# Substitutions in a minibinder against a SnoaL-like domain

The starting design was a helical minibinder of 76 residues that had no well-defined predicted position on its target, a SnoaL-like domain-containing protein from Actinomycetes.

Target sequence: MTVRTKMQVLKGMYAAEAEYLAAGGPGEASFEPLAEFFSPQVVLHQAEALPYGGNWRGHEGMERFFLEMSRTWESFEMLAQDFLTPSDTAGPLVVLTQVRARSRATGRRLEFPILQTIEIQDGQIIDIHPFYWDTAEIAEACTNV

Starting design: SLEARARALAEKLKKEGGKNGDYAEQFLDAFEKGDEEEVEEALQRLANRYREKARKSGNPRLFMMLIMLLALFRQR

Modelled complex:
């Protein structure tokens, strides 16, 4: 039986994320179906300047990350995704996502790109590194002054 | 324009010299010939080099410019 490609794992994770959020997300839905896509050693290297910044580790860390996202954003829509590496690449996958989001704290609406590098090992995601053009703009939108 | 953005990026990379400059020249040559496959390959090589710089230095802007340009070429 053929193991899933890196791209199949990543797209499977996005589908599981959508189901998790549709079922109510943190506190309402089980994280377990989504957790299966992450290594127990996964690290998300989120930009420090953001309200949900820092390193989020393991399944517990990833679940808490989704909680902080839900506390930060009233809405978070992926307007477009561009998968810039072949599914058979030896290195990390690279995804460019265009986002539209509305801050709970300020009600402000933003559109911004997120470029992510995603490392997959043994059919599980082990490293996620999002890059942002302007973290100050995002942080300001999420903070009452 | 897309063409102007590609040339400006390539000129910035050529000033860095070394392998960065060599790959930038390969990119420009492929772009001028209309060889889309070679353009993608050259951009991917440059992106690979700058991915590690972005992770180490915390300065992701050149890496993001390369990837955004690649995405725009693919959407044409």
């Amino acid at each position: 039986m053929t193991v899933r490609t890196k791209m199949q794992v990543l797209k499977g994770m996005y589908a599981a994320e959508a189901e998790y959020l549709a079922a109510g997300g943190p506190g309402e839905a089980s994280f377990e179906p989504l957790a299966e896509f992450f290594s127990p050693q996964v690290v998300l290297h989120q930009a420090e300047a953001l309200p949900y910044g820092g390193n989020w580790r393991g399944h517990e860390g990833m679940e808490r990350f989704f909680l902080e996202m839900s506390r930060t954003w009233e809405s978070f829509e992926m307007l477009a995704q561009d998968f810039l590496t072949p599914s058979d690449t030896a290195g990390p996958l690279v995804v460019l996502t265009q986002v539209r989001a509305r801050s709970r704290a300020t009600g402000r609406r933003l559109e911004f790109p997120i470029l992510q590098t995603i490392e997959i090992q043994d059919g599980q995601i082990i490293d996620i590194h999002p890059f942002y053009w302007d973290t100050a703009e995002i942080a300001e939108a999420c903070t009452n002054v | 324009s897309l063409e102007a953005r590609a040339r400006a990026l390539a000129e910035k990379l050529k000033k860095e010299g070394g392998k960065n400059g060599d790959y930038a020249e390969q990119f420009l040559d492929a772009f001028e010939k209309g060889d889309e496959e070679e353009v993608e390959e050259a951009l991917q090589r440059l992106a690979n080099r700058y991915r590690e710089k972005a992770r180490k230095s915390g300065n992701p802007r050149l890496f993001m410019m390369l990837i955004m340009l690649l995405a725009l070429f693919r959407q044409r």

Every structure and outcome here reflects a computed view of the interface rather than a laboratory measurement. Each trial made substitutions in the best binder so far, called the working design, and was compared with it.

Trial 1. With p.Pro60Lys/p.Arg61Lys, the complex was predicted to form less readily. A rigid loop proline and the adjacent arginine of helix 4 both became flexible lysines. Neither binder could be placed reliably on the target, so contacts offered no explanation, and the starting design was retained.

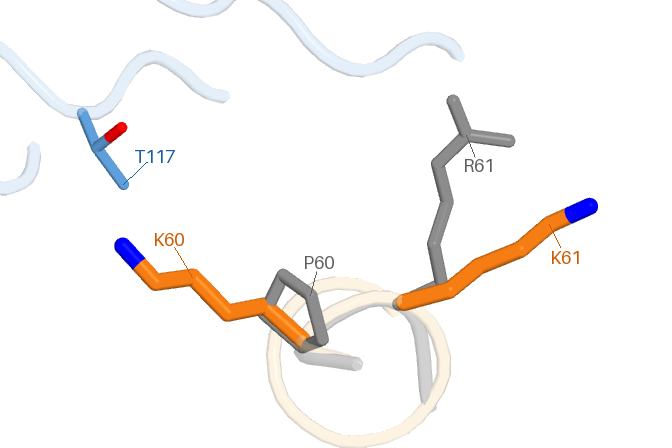
The p.Pro60Lys/p.Arg61Lys sites near target Thr117, with the old binder laid onto the new pose; old side chains are gray, new ones orange and target residues blue. Each close-up shows one of several predicted models, with close polar atoms joined by dashes; only those that persist from model to model count as bonds in the text.

Trial 2. The substitution p.Gln75Glu was flagged in prediction as probably giving looser binding. It put a negative charge near the end of helix 4 with little change in size. The binder's position remained uncertain, leaving the cause unclear, and the change was dropped.

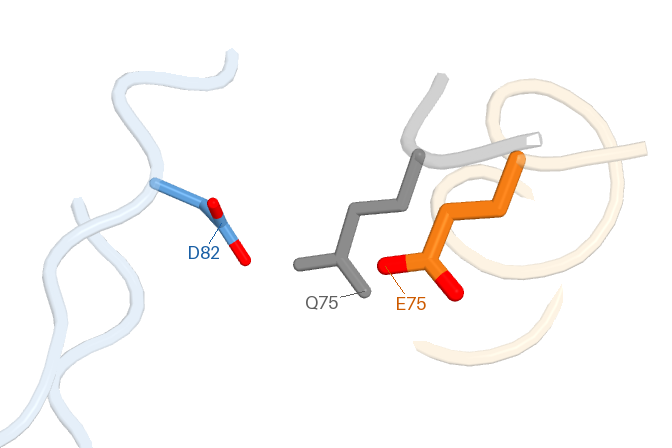
The p.Gln75Glu site with target Asp82.

Trial 3. For p.Ala54Phe/p.Arg61Tyr/p.Met65Lys/p.Arg74Glu, weaker binding was computed. Helices 3 and 4 each gained an aromatic ring, while helix 4 also gained a lysine and underwent a charge reversal. No dependable interface emerged to distinguish these effects, and none of the changes was kept.

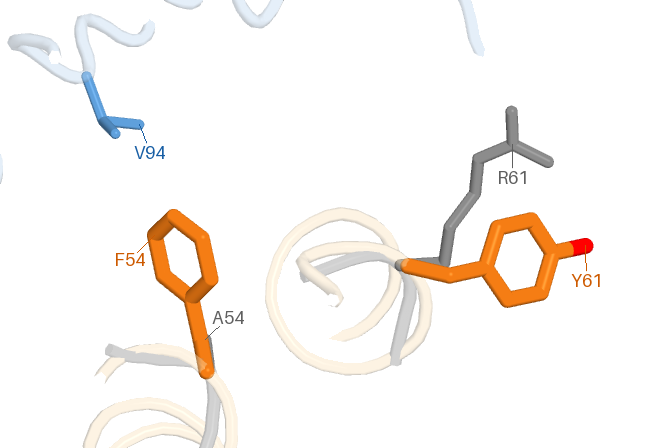
The p.Ala54Phe/p.Arg61Tyr sites with target Val94, the old binder laid onto the new pose.

Trial 4. Predicted binding strength for the p.Arg55Asn/p.Leu70Phe variant seemed lower than for the working design. Helix 3 lost a long, positive side chain, and helix 4 acquired a bulkier hydrophobic one. Again there were no trustworthy contacts to interpret, and the starting design stood.

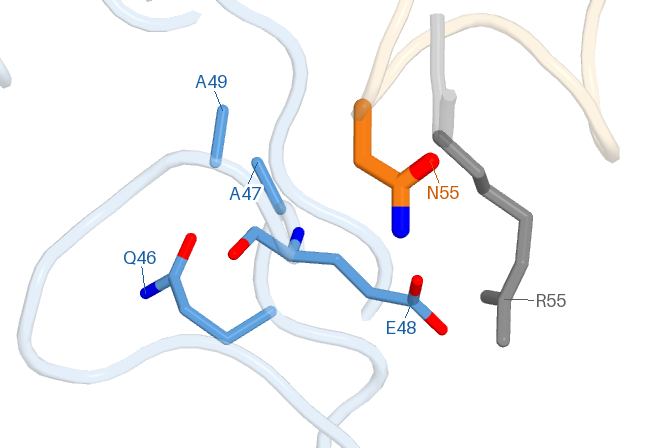
The p.Arg55Asn site with target Gln46, Ala47, Glu48 and Ala49, the old binder laid onto the new pose.

Trial 5. Edited by p.Asn48Leu/p.Arg55Lys/p.Asn59Gln/p.Ile67Val, the binder was expected to bind more strongly. It now took a definite position, with helices 3 and 4 against the target's strands and neighboring loops. Binder Leu48 rested on target Pro92, Val67 met target Val94 and Leu115, and Lys55 lay against target His129 and Phe131. Gln59, in the binder's loop, made no lasting contact. Replacing a polar amide with leucine plausibly suited the nonpolar proline ring, although no substitution was tested alone. All four were carried forward.

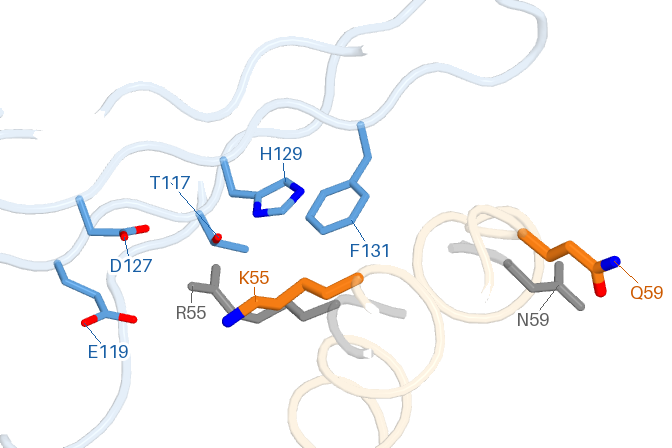
The p.Arg55Lys/p.Asn59Gln sites with target Thr117, Glu119, Asp127, His129 and Phe131.

Trial 6. With p.Val39Ala/p.Ala71Leu, the complex was predicted to form more readily. On helix 4, Ala71 had reached only target Asp82, whereas leucine also reached target Leu84 and Leu96. Binder position 39 made no steady contact in either form. Burial of more hydrophobic surface by Leu71 was a likely explanation, though an indirect effect of Ala39 could not be excluded. Both were kept.

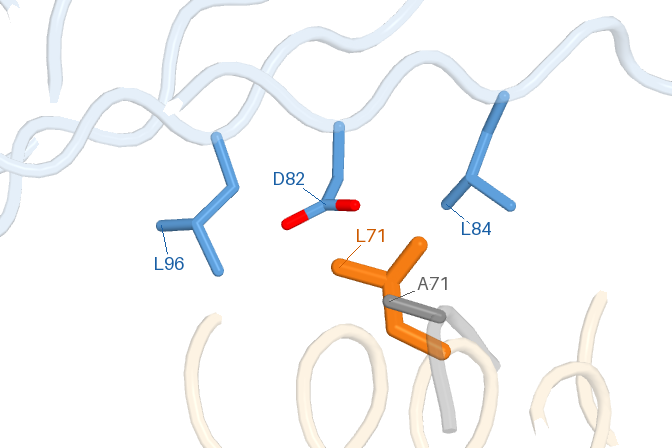
The p.Ala71Leu site with target Asp82, Leu84 and Leu96.

Trial 7. For p.Ala47Leu/p.Arg51Val, tighter binding was computed. On helix 3, Leu47 reached target Val94, where alanine had made no stable contact. Val51 preserved the arginine's packing against target Pro92 and Thr117 but gave up its hydrogen bond to Thr117 and salt bridge to Glu119. Binder Lys55 took over that salt bridge while leaving target Phe131, and binder Leu48 gained contact with target Thr85.

There were apparent costs: binder Gln44 and Arg61 lost hydrogen bonds to the target backbone, and binder Glu52 approached the similarly charged target Glu119. The added nonpolar packing and replacement salt bridge presumably outweighed them. Both substitutions entered the working design.

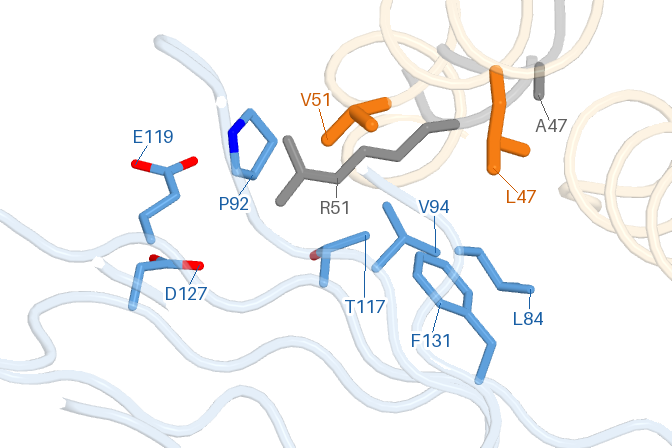
The p.Ala47Leu/p.Arg51Val sites with target residues including Leu84, Pro92, Val94, Thr117 and Glu119.

Trial 8. Predicted binding strength for the p.Leu47Ile/p.Met64His/p.Leu71Val/p.Arg74Glu variant seemed far lower, and the binder no longer had a reliable placement. All four positions had touched the target: Leu47 at Val94, Met64 at Trp133, Leu71 at Asp82, Leu84 and Leu96, and Arg74 at the backbone of Phe83. Histidine is more polar than methionine, valine is shorter than leucine, and glutamate cannot donate arginine's hydrogen bond. Several supports may therefore have weakened together. The set was discarded.

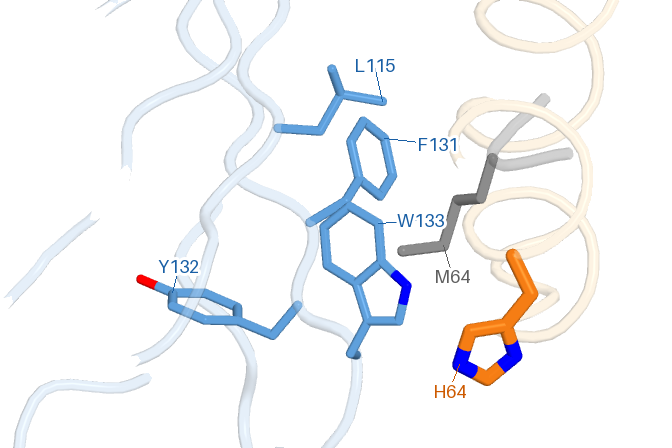
The p.Met64His site with target Leu115, Phe131, Tyr132 and Trp133.

Trial 9. Edited by p.Tyr50Glu/p.Pro60Gln, the binder was expected to bind much less strongly. Its position 50 had no steady target contact before or after, and Gln60 lay against target Phe131 as proline had. Elsewhere, binder Leu47 shifted from target Val94 to Leu84, and binder Val51 left target Pro92. These modest changes did not explain so large a loss. Tyr50 may have supported the arrangement of the binder's own helices. The pair was rejected.

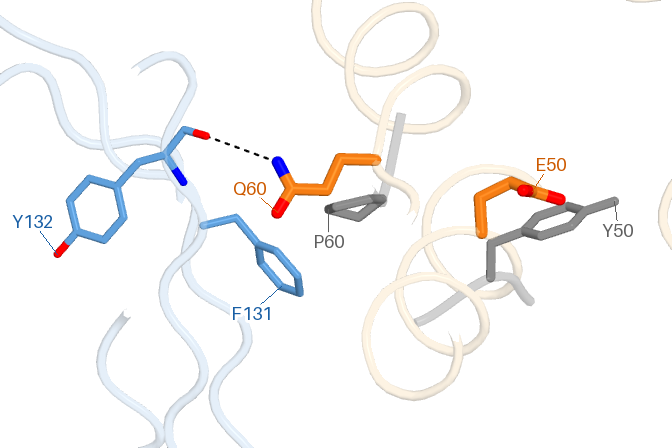
The p.Tyr50Glu/p.Pro60Gln sites with target Phe131 and Tyr132.

Trial 10. With p.Phe63Leu/p.Leu66Ala, the complex was predicted to form more readily. On helix 4, Phe63 had covered target Val94, Leu115, Thr117 and Phe131, of which leucine retained Leu115 and Phe131. Binder position 66 stayed out of steady contact. Binder Leu47 gained target Leu84 and Met64 gained target Phe131, while binder Val51, Met68 and Leu71 lost some packing. The smaller side chain at 63 perhaps let the helices settle more comfortably, but its effect was not separated from that of Ala66. Both were carried forward.

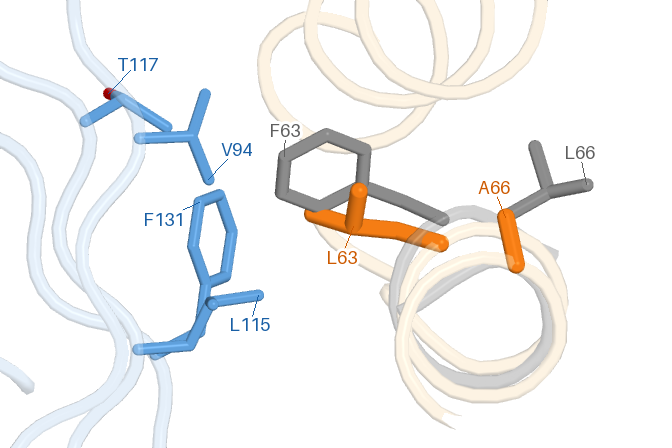
The p.Phe63Leu/p.Leu66Ala sites with target Val94, Leu115, Thr117 and Phe131.

Trial 11. The set p.Leu48Ile/p.Val51Leu/p.Ala54Arg/p.Leu63Ile was flagged in prediction as probably binding far more loosely. The binder's position became uncertain. Previously its Leu48 had met target Thr85 and Pro92, Val51 had met target Thr117, and Ala54 and Leu63 had shared target Phe131. A long, charged arginine may have crowded that ring, while altered size or branching at the other sites may have spoiled their fit. None was kept.

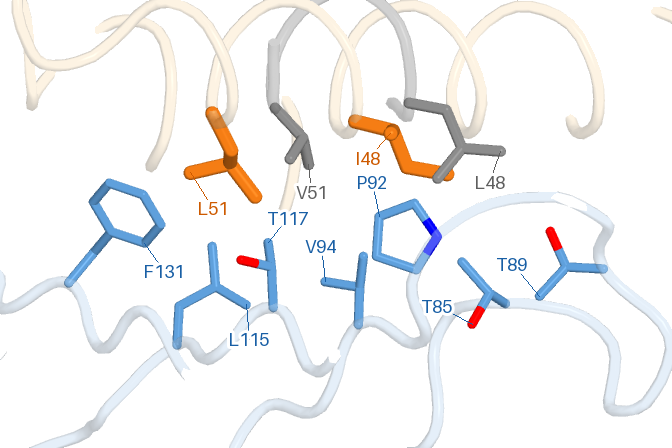
The p.Leu48Ile/p.Val51Leu sites with target residues including Thr85, Pro92, Val94 and Thr117.

Trial 12. For p.Leu70Tyr/p.Leu71Gln, weaker binding was computed. Binder Tyr70 maintained contact with target Leu84 and added a hydrogen bond to its backbone, and binder Arg74 gained a salt bridge with target Asp82. However, Gln71 only grazed target Asp82 and Leu96, losing leucine's light touch on Leu84, and binder Pro60 left target Phe131. The new polar interactions possibly failed to repay the cost of stripping water from polar groups beside a leucine patch. The working design was unchanged.

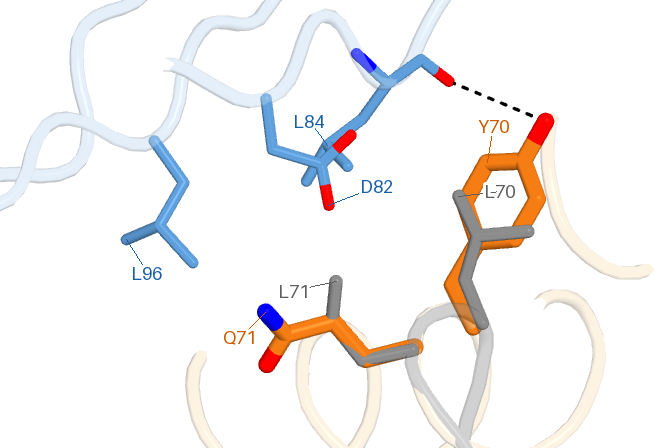
The p.Leu70Tyr/p.Leu71Gln sites with target Asp82, Leu84 and Leu96.

Trial 13. Predicted binding strength for the p.Val51His/p.Met64Tyr variant seemed much lower, and no clear binding arrangement survived. Binder Val51 had sat on target Thr117, and Met64 had lain along target Phe131, Tyr132 and Trp133. Flexible methionine may have followed that aromatic surface better than a rigid ring could, consistent with histidine in trial 8. Neither trial isolated position 64, however, and His51 could also have been responsible. Both changes were dropped.

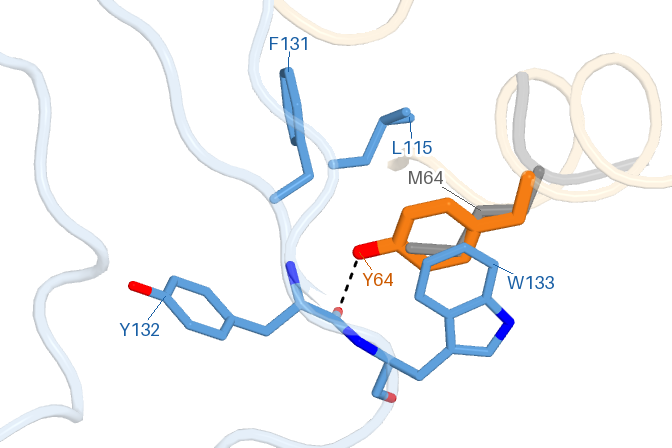
The p.Met64Tyr site with target Leu115, Phe131, Tyr132 and Trp133.

Trial 14. Edited by p.Leu63Met/p.Arg74Ile, the binder was expected to bind far less strongly. Met63 kept leucine's target partners, Leu115 and Phe131, but Ile74 lost the hydrogen bond to the backbone of target Phe83 and made no lasting contact instead. Binder Met64 also left target Tyr132, while Lys55 gained packing against target Thr117. Losing the anchor at the end of helix 4 was a plausible cause, though methionine may have contributed. Neither substitution was retained.

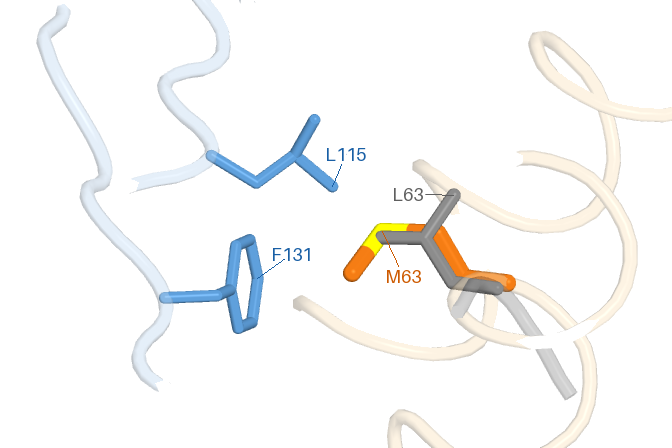
The p.Leu63Met site with target Leu115 and Phe131.

Trial 15. With p.Pro60Gln alone, the complex was predicted to form more readily. The binder's loop exchanged proline's packing against target Phe131 for a hydrogen bond to the backbone of target Tyr132. Binder Leu71 regained target Leu96, while Met64 left target Tyr132. Glutamine can donate hydrogen bonds where proline cannot, which probably suited this target loop. The result pointed to Glu50 as the liability in trial 9, although binder positions 63 and 66 had changed since then. Gln60 was kept.

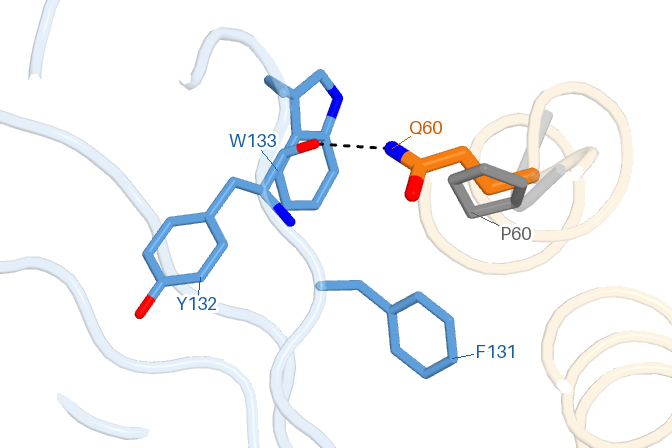
The p.Pro60Gln site with target Phe131, Tyr132 and Trp133.

Trial 16. The p.Lys12Asp/p.Lys33Arg variant was flagged as probably indistinguishable from the working design in predicted binding. These positions, on helices 1 and 2, made no persistent target contact before or after, which likely explained why even a charge reversal mattered little. The substitutions were not adopted.

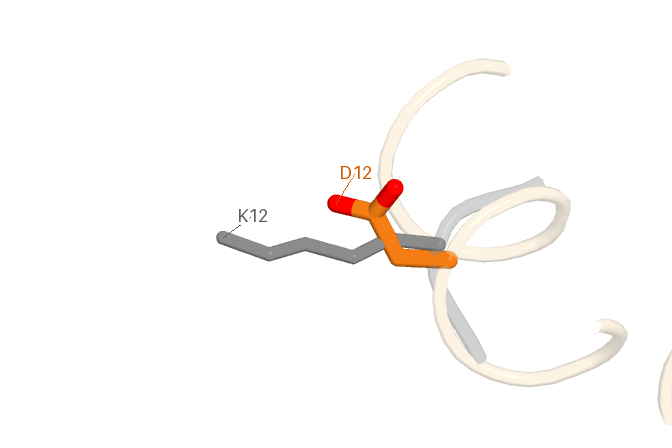
The p.Lys12Asp site, with no target residue close enough to be drawn.

The best design overall came from trial 15. It had a confidently modelled interface and was predicted to bind far better than the starting design.

Final design: SLEARARALAEKLKKEGGKNGDYAEQFLDAFEKGDEEEAEEALQRLLLRYVEKAKKSGQQRLLMMAVMLLLLFRQR

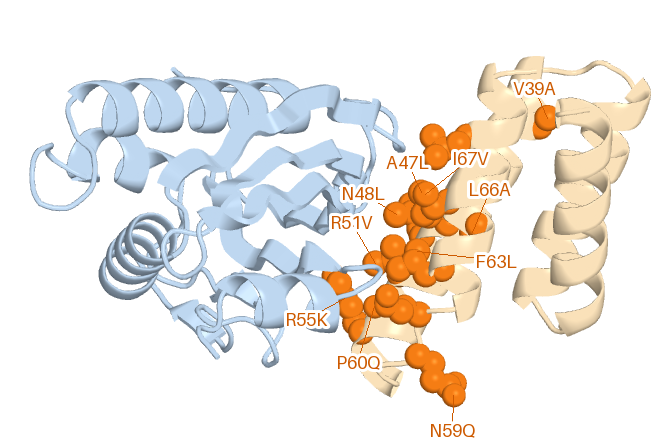
The whole final complex, with the target pale blue, the binder pale orange and side chains that differ from the start as orange spheres.

The predictions favored a mainly aliphatic face on binder helices 3 and 4. On helix 3, Leu47 covered target Leu84 and Val94, Leu48 met target Thr85 and Pro92, and compact Val51 and Ala54 fitted against target Thr117 and Phe131, respectively. On helix 4, Leu63, Val67, Leu70 and Leu71 covered the target's Leu84, Leu96 and Leu115, while flexible Met64 lay against target Phe131 and Trp133.

Around that face, the predictions favored long polar side chains with specific partners. Binder Lys55 paired with target Thr117 and Glu119, and binder Gln44, Gln60 and Arg74 hydrogen-bonded to the target backbone at Leu84, Tyr132 and Phe83, respectively.

They disfavored binders with bulky residues at 54, rings at 64 or 70, leucine or histidine at 51, valine or glutamine at 71, glutamate at 50, or a replacement for Arg74. Each of these cautions came from combined substitutions, so the share of any single position remained uncertain.